Designing a nanobody against YwnH

The starting design is a 120-residue nanobody (VHH) modelled against YwnH, a putative phosphinothricin acetyltransferase from Neisseriaceae.

Target sequence: MILSLATREELPEIVSIYNSTVASRQVTADLQPVTVAQREAWFQAHQRKNRPLYVLKDVSGCVIAWSSFSDYYPRAAYDRTAEISIYVHEQQRGKGLGRLVLTQMLERAPQLGIHKITAVIFAHNQPSLSLFEQFGFEQWGFLPQVCEWDNVLADIIILGKTV

Starting design: EVQLVESGGGLVQAGGSLRLSCAASGFTISDFYGYWYRQAPGKEREWVAAITNRGSTNYADSVKGRFTISRDNSKNTVYLQMNSLKPEDTAVYYCNVNYIRGPEILQDYWGQGTQVTVSS

All structures and outcomes here are computed, with a prediction rather than an assay deciding each comparison. Numbering is sequential along each chain and follows no antibody scheme.

The binder lies against a target helix carrying E40, A41, Q44 and A45, using Y33 and Y35 from CDR1, N58 from CDR2, and framework residues Y37 and W47. Its CDR3 runs past target W42 and sets P103 against target Y18 and Y87. Binder D31, R54 and R101 form salt bridges with target R75, D79 and E83, respectively. Each candidate adds mutations to the running best, which at first is this design.

1. Problem: How is the Y33F candidate predicted to bind compared with the running best? Solution: It is predicted to bind more tightly. The CDR1 tyrosine rests against target A45 and R48 and hydrogen-bonds to R48 and D71. Phenylalanine keeps the packing without those bonds, suggesting that the ring is useful while the hydroxyl does not repay the cost of shedding water. Binder E104 also loses a close approach to the similarly charged target D30. Y33F is carried forward.

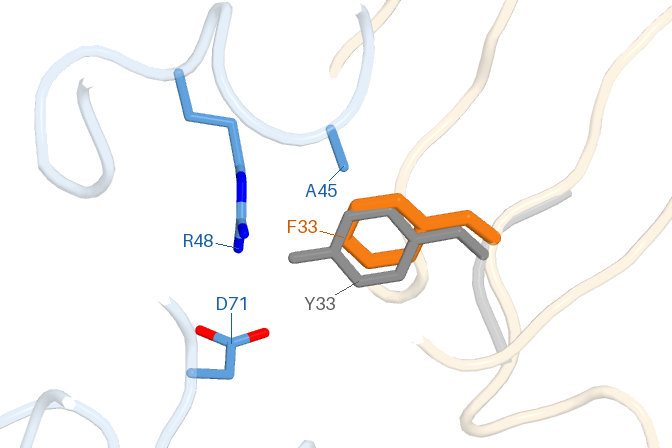
Y33F is shown with the old side chain in gray, the new one in orange, and target A45, R48 and D71 in blue. These views use one predicted model apiece and draw its polar contacts as dashes; some don't hold up in repeat predictions, and the text doesn't count them.

2. Problem: What is the likely effect of Y35F with E104K? Solution: A loss in binding is predicted. In CDR1, F35 still touches target A41 and adds Q44, but cannot make the tyrosine's hydrogen bond to the A41 backbone. CDR3 position 104 only grazes the target with either charge. The missing bond is a plausible cause, though the two mutations are not separated. Neither is kept.

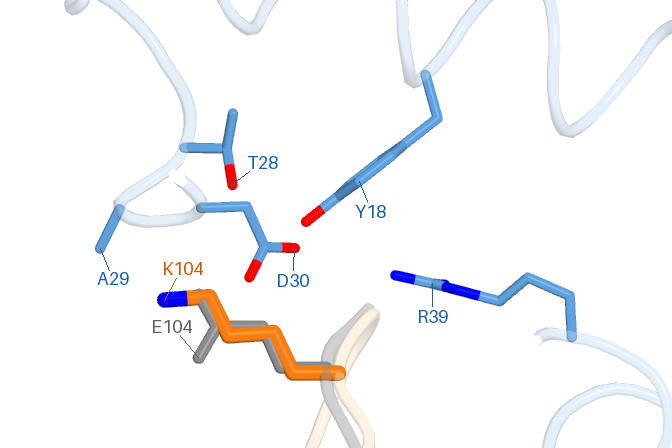
E104K is shown with target Y18, T28, A29, D30 and R39.

3. Problem: Could F33L with G102S cost the binder some of its grip? Solution: Yes, the predicted grip loosens greatly. Beforehand, F33 lies against target A45 and R48, and the backbone of G102 in CDR3 hydrogen-bonds to target W42 and S70. The candidate cannot be placed reliably, so its contacts are unknown. Leucine may be a poor substitute for a flat ring, or serine may crowd a spot suited to glycine. Both are dropped.

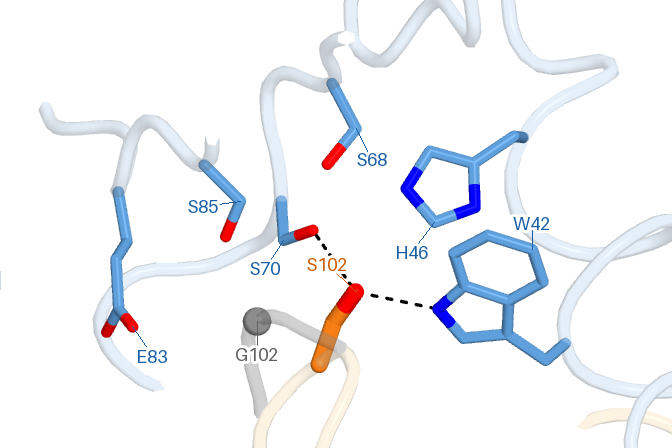
G102S is shown among target residues including W42, S70 and E83.

4. Problem: Does the candidate with Y99L and I105M outperform the running best? Solution: No, they are predicted to perform about alike. In CDR3, Y99 leans on target P74 and I105 on target W42, whereas their replacements make only glancing contact. Neither packing interaction seems essential here. The running best is unchanged.

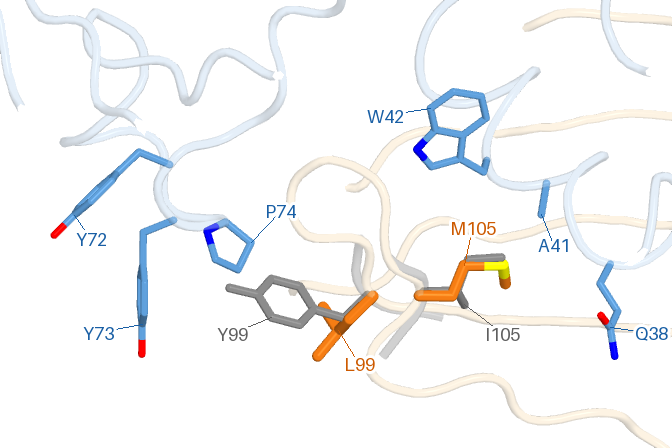
I105M and Y99L appear with target residues including A41, W42 and P74.

5. Problem: Do F33K and N58S bring about stronger binding? Solution: No, predicted binding weakens sharply. The mutations remove the ring beside target A45 and R48 and the CDR2 asparagine that hydrogen-bonds to target Q44. No dependable arrangement of the complex emerges. A lysine near R48 could be repelled, and serine may be too short to reach Q44, but both ideas are inferences. Neither mutation stays.

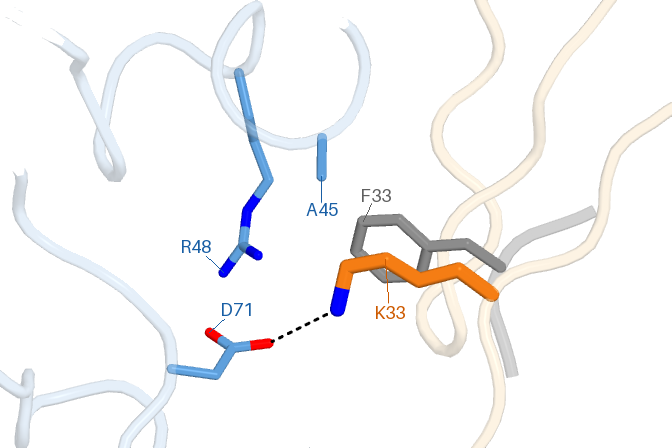
F33K is shown with target A45, R48 and D71.

6. Problem: Before N58G with G102E goes on an order sheet, is the pair expected to hurt binding? Solution: Yes, predicted binding suffers badly. Glycine removes the side chain that bonds to target Q44, while glutamate adds bulk and charge where the binder's backbone meets target W42 and S70. The candidate's placement is too uncertain to give new contacts. Both replacements of G102 accompany large losses, hinting at a tight space, although neither is tested alone. The pair is discarded.

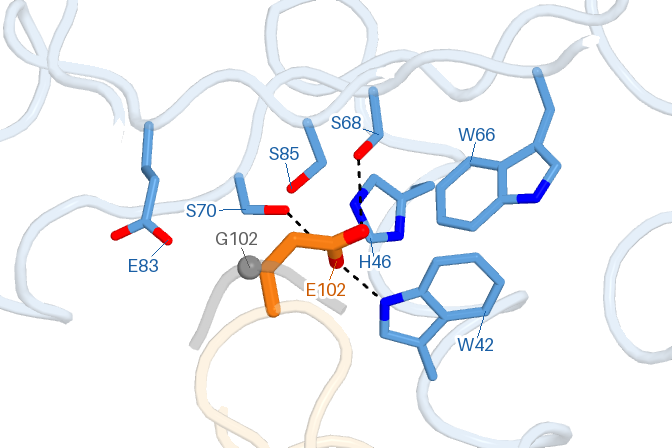
G102E appears among target residues including W42, W66, S70 and E83.

7. Problem: How does the candidate with D31N and N58F compare with the running best? Solution: It is predicted to bind more weakly. Neutral N31 in CDR1 retains the aspartate's contact with target P74 but loses its salt bridge to R75. F58 exchanges the hydrogen bond to target Q44 for packing against Q47 and R48. The new packing apparently fails to make up for the lost polar contacts, and neither mutation is kept.

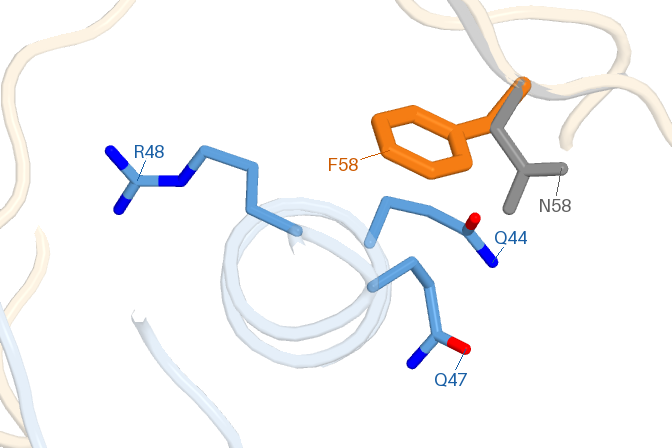
N58F is shown with target Q44, Q47 and R48.

8. Problem: What is the likely effect of Y35H, N98I and P103A together? Solution: No real change in binding is predicted. H35 stays against target A41 but loses the backbone hydrogen bond, while I98 in CDR3 packs against A41, which N98 only brushes. A103 preserves the proline's contacts with target Y18, Y87 and R39 and adds W66. Binder E104 gains a hydrogen bond to target T28. Gains and losses may cancel, and the running best stands.

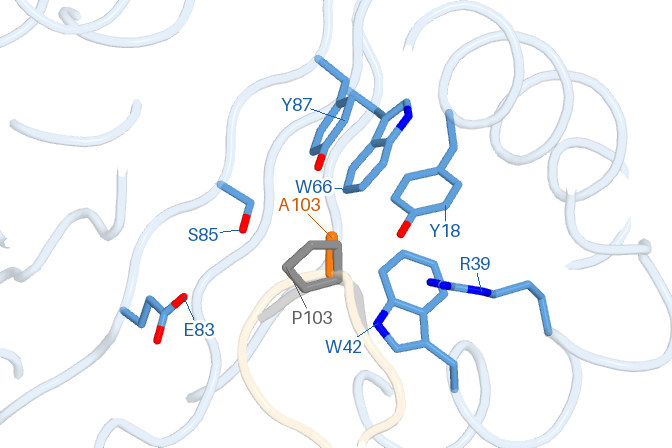
P103A appears with target residues including Y18, R39, W66 and Y87.

9. Problem: Could R101I with E104V loosen the binder's grip? Solution: Yes, the modelled grip loosens. Isoleucine at CDR3 position 101 cannot form the arginine's salt bridge to target E83 and only skims the nearby surface. V104, like the glutamate before it, makes little contact, and binder P103 loses its packing against target Y87. The lost charge pair or a disturbed loop could be responsible. Both mutations are dropped.

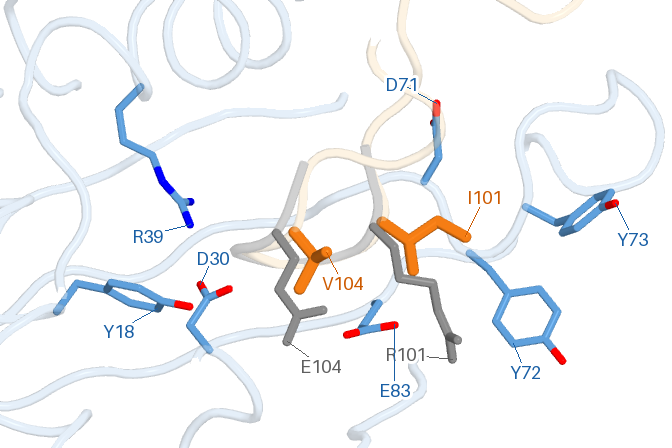
R101I and E104V are shown with target residues including R39, D71, Y73 and E83.

10. Problem: Does the P103A candidate outperform the running best? Solution: No, their predicted binding is about equal. Alanine sits against target Y18 and Y87 as proline does and keeps the backbone hydrogen bond to target R39. In this design, a small nonpolar side chain seems sufficient. P103 remains.

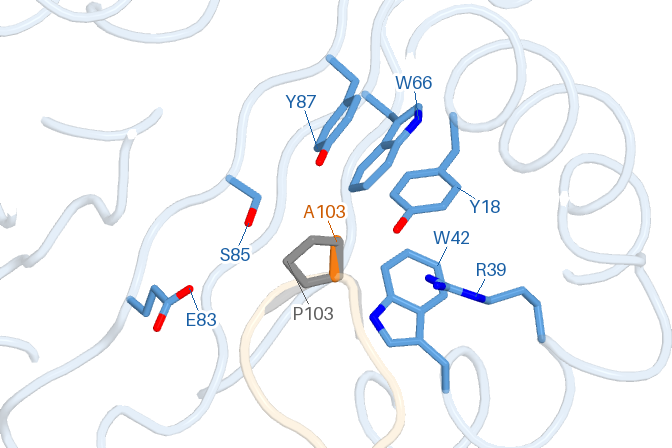
P103A is shown with target residues including Y18, R39 and Y87.

11. Problem: Do Y99F and R101Y bring about stronger binding? Solution: No, computed binding is far weaker. Y99 originally touches target P74 and R101 pairs with target E83, but the candidate has no trustworthy pose for comparison. Since candidate 4 tolerates leucine at 99, suspicion falls on exchanging the flexible, positive arginine for a neutral ring, though that change is not isolated. Neither is kept.

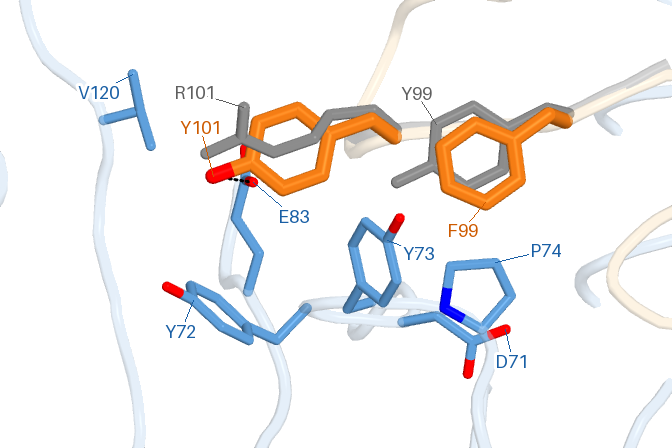
R101Y and Y99F appear with target residues including Y73, P74 and E83.

12. Problem: Before ordering F33H, N58L and Y99L together, should one expect them to hurt binding? Solution: No, they are predicted to help. The binder shifts: position 33 moves from target A45 and R48 to A41, L58 meets target E40 instead of bonding to Q44, and L99 leaves target P74 with no lasting partner. Binder Y35 transfers its hydrogen bond from the backbone of target A41 to that of Q38. Binder Y37 gains target A37, while binder W47 and T52 lose target Q44 and R48, respectively. With so much rearranged, no single mutation earns the credit. All three are carried forward.

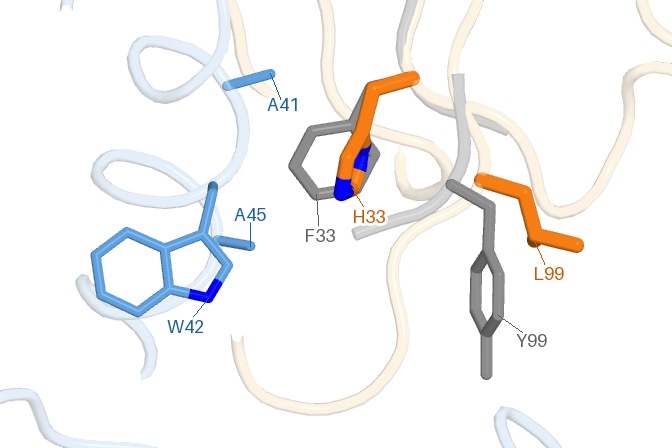
F33H and Y99L are shown with target A41, W42 and A45, with the old binder laid onto the new pose.

13. Problem: How does the candidate with L58N and L106G bind compared with the running best? Solution: It is predicted to bind more tightly. The pose shifts again, and the restored N58 trades leucine's contact with target E40 for the hydrogen bond to Q44. Binder Y35 bonds to the target A41 backbone once more, binder H33 moves to target A45, and binder W47 regains Q44. CDR3 position 106 has no persistent contact before or after, so any contribution from glycine is presumably indirect, perhaps through loop flexibility. Both mutations are carried forward.

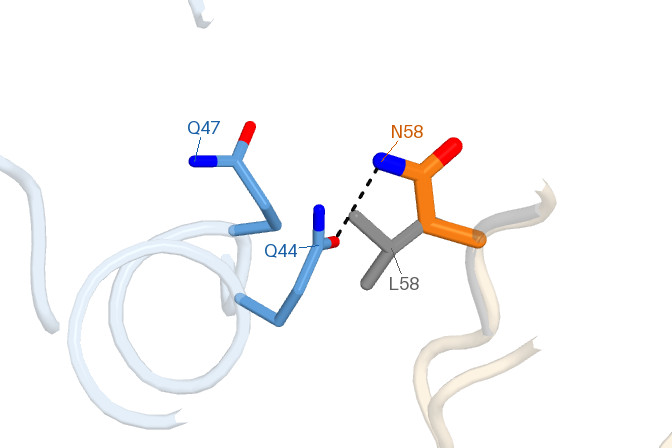
L58N is shown with target Q44 and Q47, with the old binder overlaid on the new pose.

14. Problem: What is the likely effect of S30R with H33F? Solution: A gain in binding is predicted. F33 packs against both target A45 and R48, where histidine packs only against A45. Binder Y37 gains target E40 and binder I105 gains target D30, although binder A50, T52 and N53 give up contacts. In CDR1, R30 replaces an unengaged serine and lies near the similarly charged target R75, which does not explain a gain. Fuller ring packing may be the reason, but the mutations are not separated. Both are carried forward.

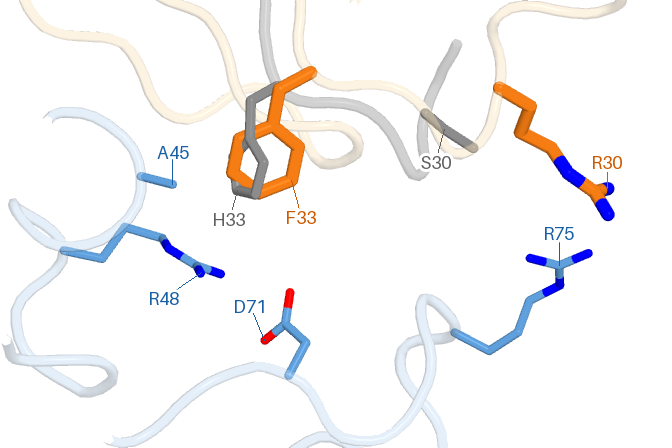
H33F and S30R appear with target A45, R48, D71 and R75.

15. Problem: Could Y35H with P103A cost the binder some grip? Solution: Yes, the predicted grip loosens greatly. H35 loses the hydrogen bond to the backbone of target A41, and binder N98 and I100 stop packing against that alanine. A103 keeps target R39 and Y87 and adds W66, but loses Y18 and S85. Both patches seem to suffer, despite new hydrogen bonds elsewhere in CDR3. Neither mutation is kept.

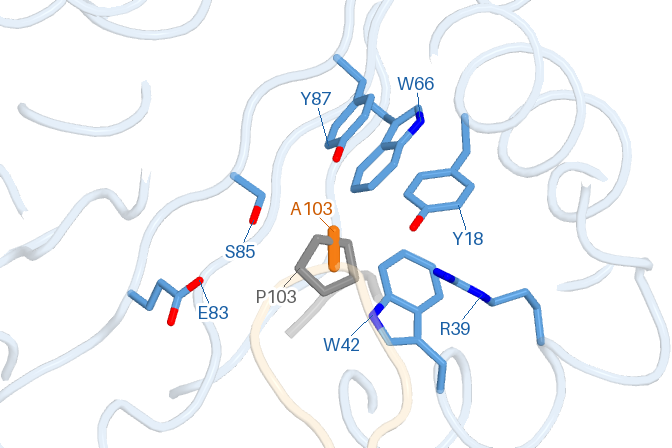
P103A is shown with target residues including Y18, R39, W66, S85 and Y87.

16. Problem: Does the candidate with I29L and Y35H outperform the running best? Solution: No, it is predicted to underperform by a wide margin. CDR1 position 29 has no stable target contact with either side chain. H35 still touches target A41 without the tyrosine's hydrogen bond, binder N98 and I100 again lose A41, and binder P103 loses its backbone bond to target Y18. Y35H is the likelier cause, although I29L could act through loop shape. Both are dropped.

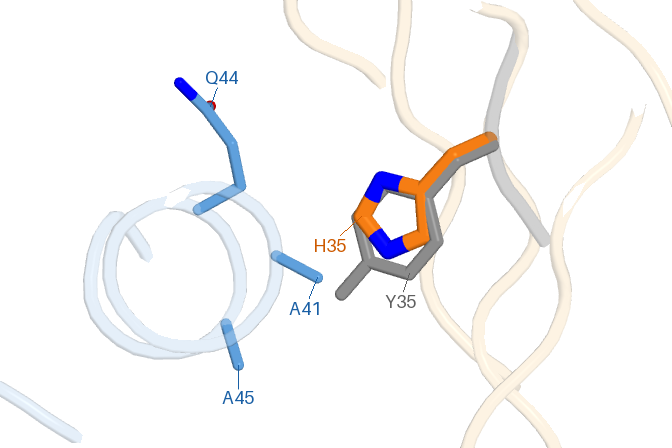
Y35H is shown with target A41, Q44 and A45.

17. Problem: Do Y35H, N98I and P103A bring about stronger binding than that of the present running best? Solution: No, predicted binding weakens greatly. I98 touches target A41 as N98 does, but H35 lacks the backbone bond and binder I100 loses A41. A103 loses target Y18 and S85, and binder I105 loses its backbone bond to target D30. The same mutations are neutral in candidate 8, so their cost seems to depend on the surrounding design, perhaps because CDR3 now has different contacts to lose. None is kept.

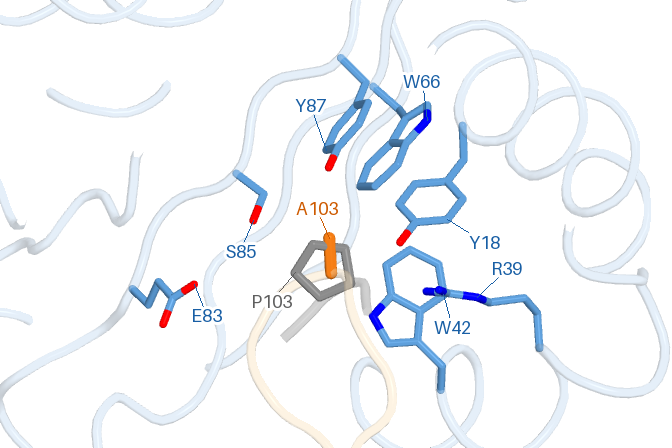
P103A appears with target residues including Y18, R39, S85 and Y87.

18. Problem: Before I29L, Y35H and N98I go on an order sheet, are they expected to hurt binding? Solution: Yes, computed binding suffers severely. In the running best, Y35 and N98 both meet target A41, while I29 has no regular partner on the target. The candidate yields no reliable pose, so new contacts cannot explain the result, though it matches the other losses involving Y35H in this design. The running best stands.

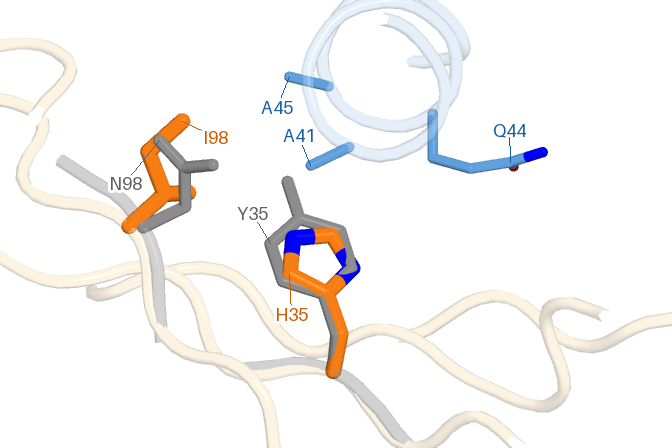
Y35H and N98I are shown with target A41, Q44 and A45, with the candidate laid onto the earlier design's pose.

The overall best is candidate 14, which differs from the start by S30R, Y33F, Y99L and L106G. It is predicted to bind far better than the starting design, and its interface is modelled with confidence.

Final design: EVQLVESGGGLVQAGGSLRLSCAASGFTIRDFFGYWYRQAPGKEREWVAAITNRGSTNYADSVKGRFTISRDNSKNTVYLQMNSLKPEDTAVYYCNVNLIRGPEIGQDYWGQGTQVTVSS

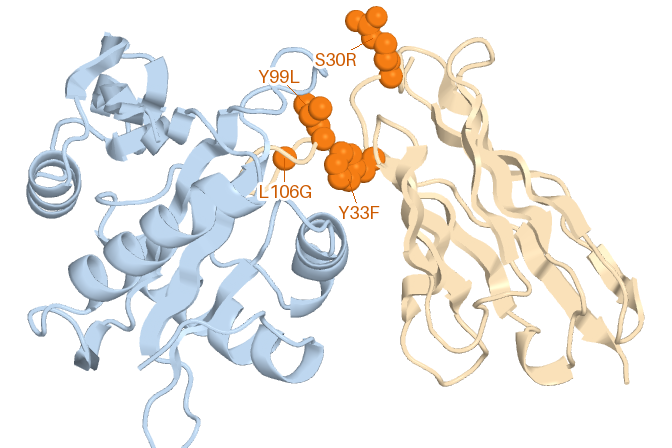
The whole final complex is shown with the target in pale blue, the binder in pale orange, and side chains that differ from the start as orange spheres.

Along the target helix, the predictions favor aromatic packing supported by well-placed hydrogen bonds. Phenylalanine suits binder position 33, against target A45 and R48, and Y33F is the only gain traced to a single mutation. Tyrosine at 35 reaches the backbone of target A41, and asparagine at 58 reaches target Q44, although leucine is accommodated there in a shifted pose. Binder Y37, W47, N98 and I100 complete this face.

In CDR3, they favor glycine at 102, whose backbone bonds to target W42, and proline at 103, against target Y18, S85 and Y87. Binder E104 and I105 engage the target loop around D30, while position 99 needs no aromatic ring and 106 needs no side chain. Elsewhere, the favored design keeps acidic D31 opposite target R75 and basic R54 opposite target D79. Arginine also appears preferable at 101, although its salt bridge is not among the final contacts.

The predictions argue against leucine or lysine at 33, a side chain at 102, neutral replacements for D31 or R101, and histidine at 35 in the final design. These warnings all come from combined mutations, and a combination tolerated in one design can be costly in the next.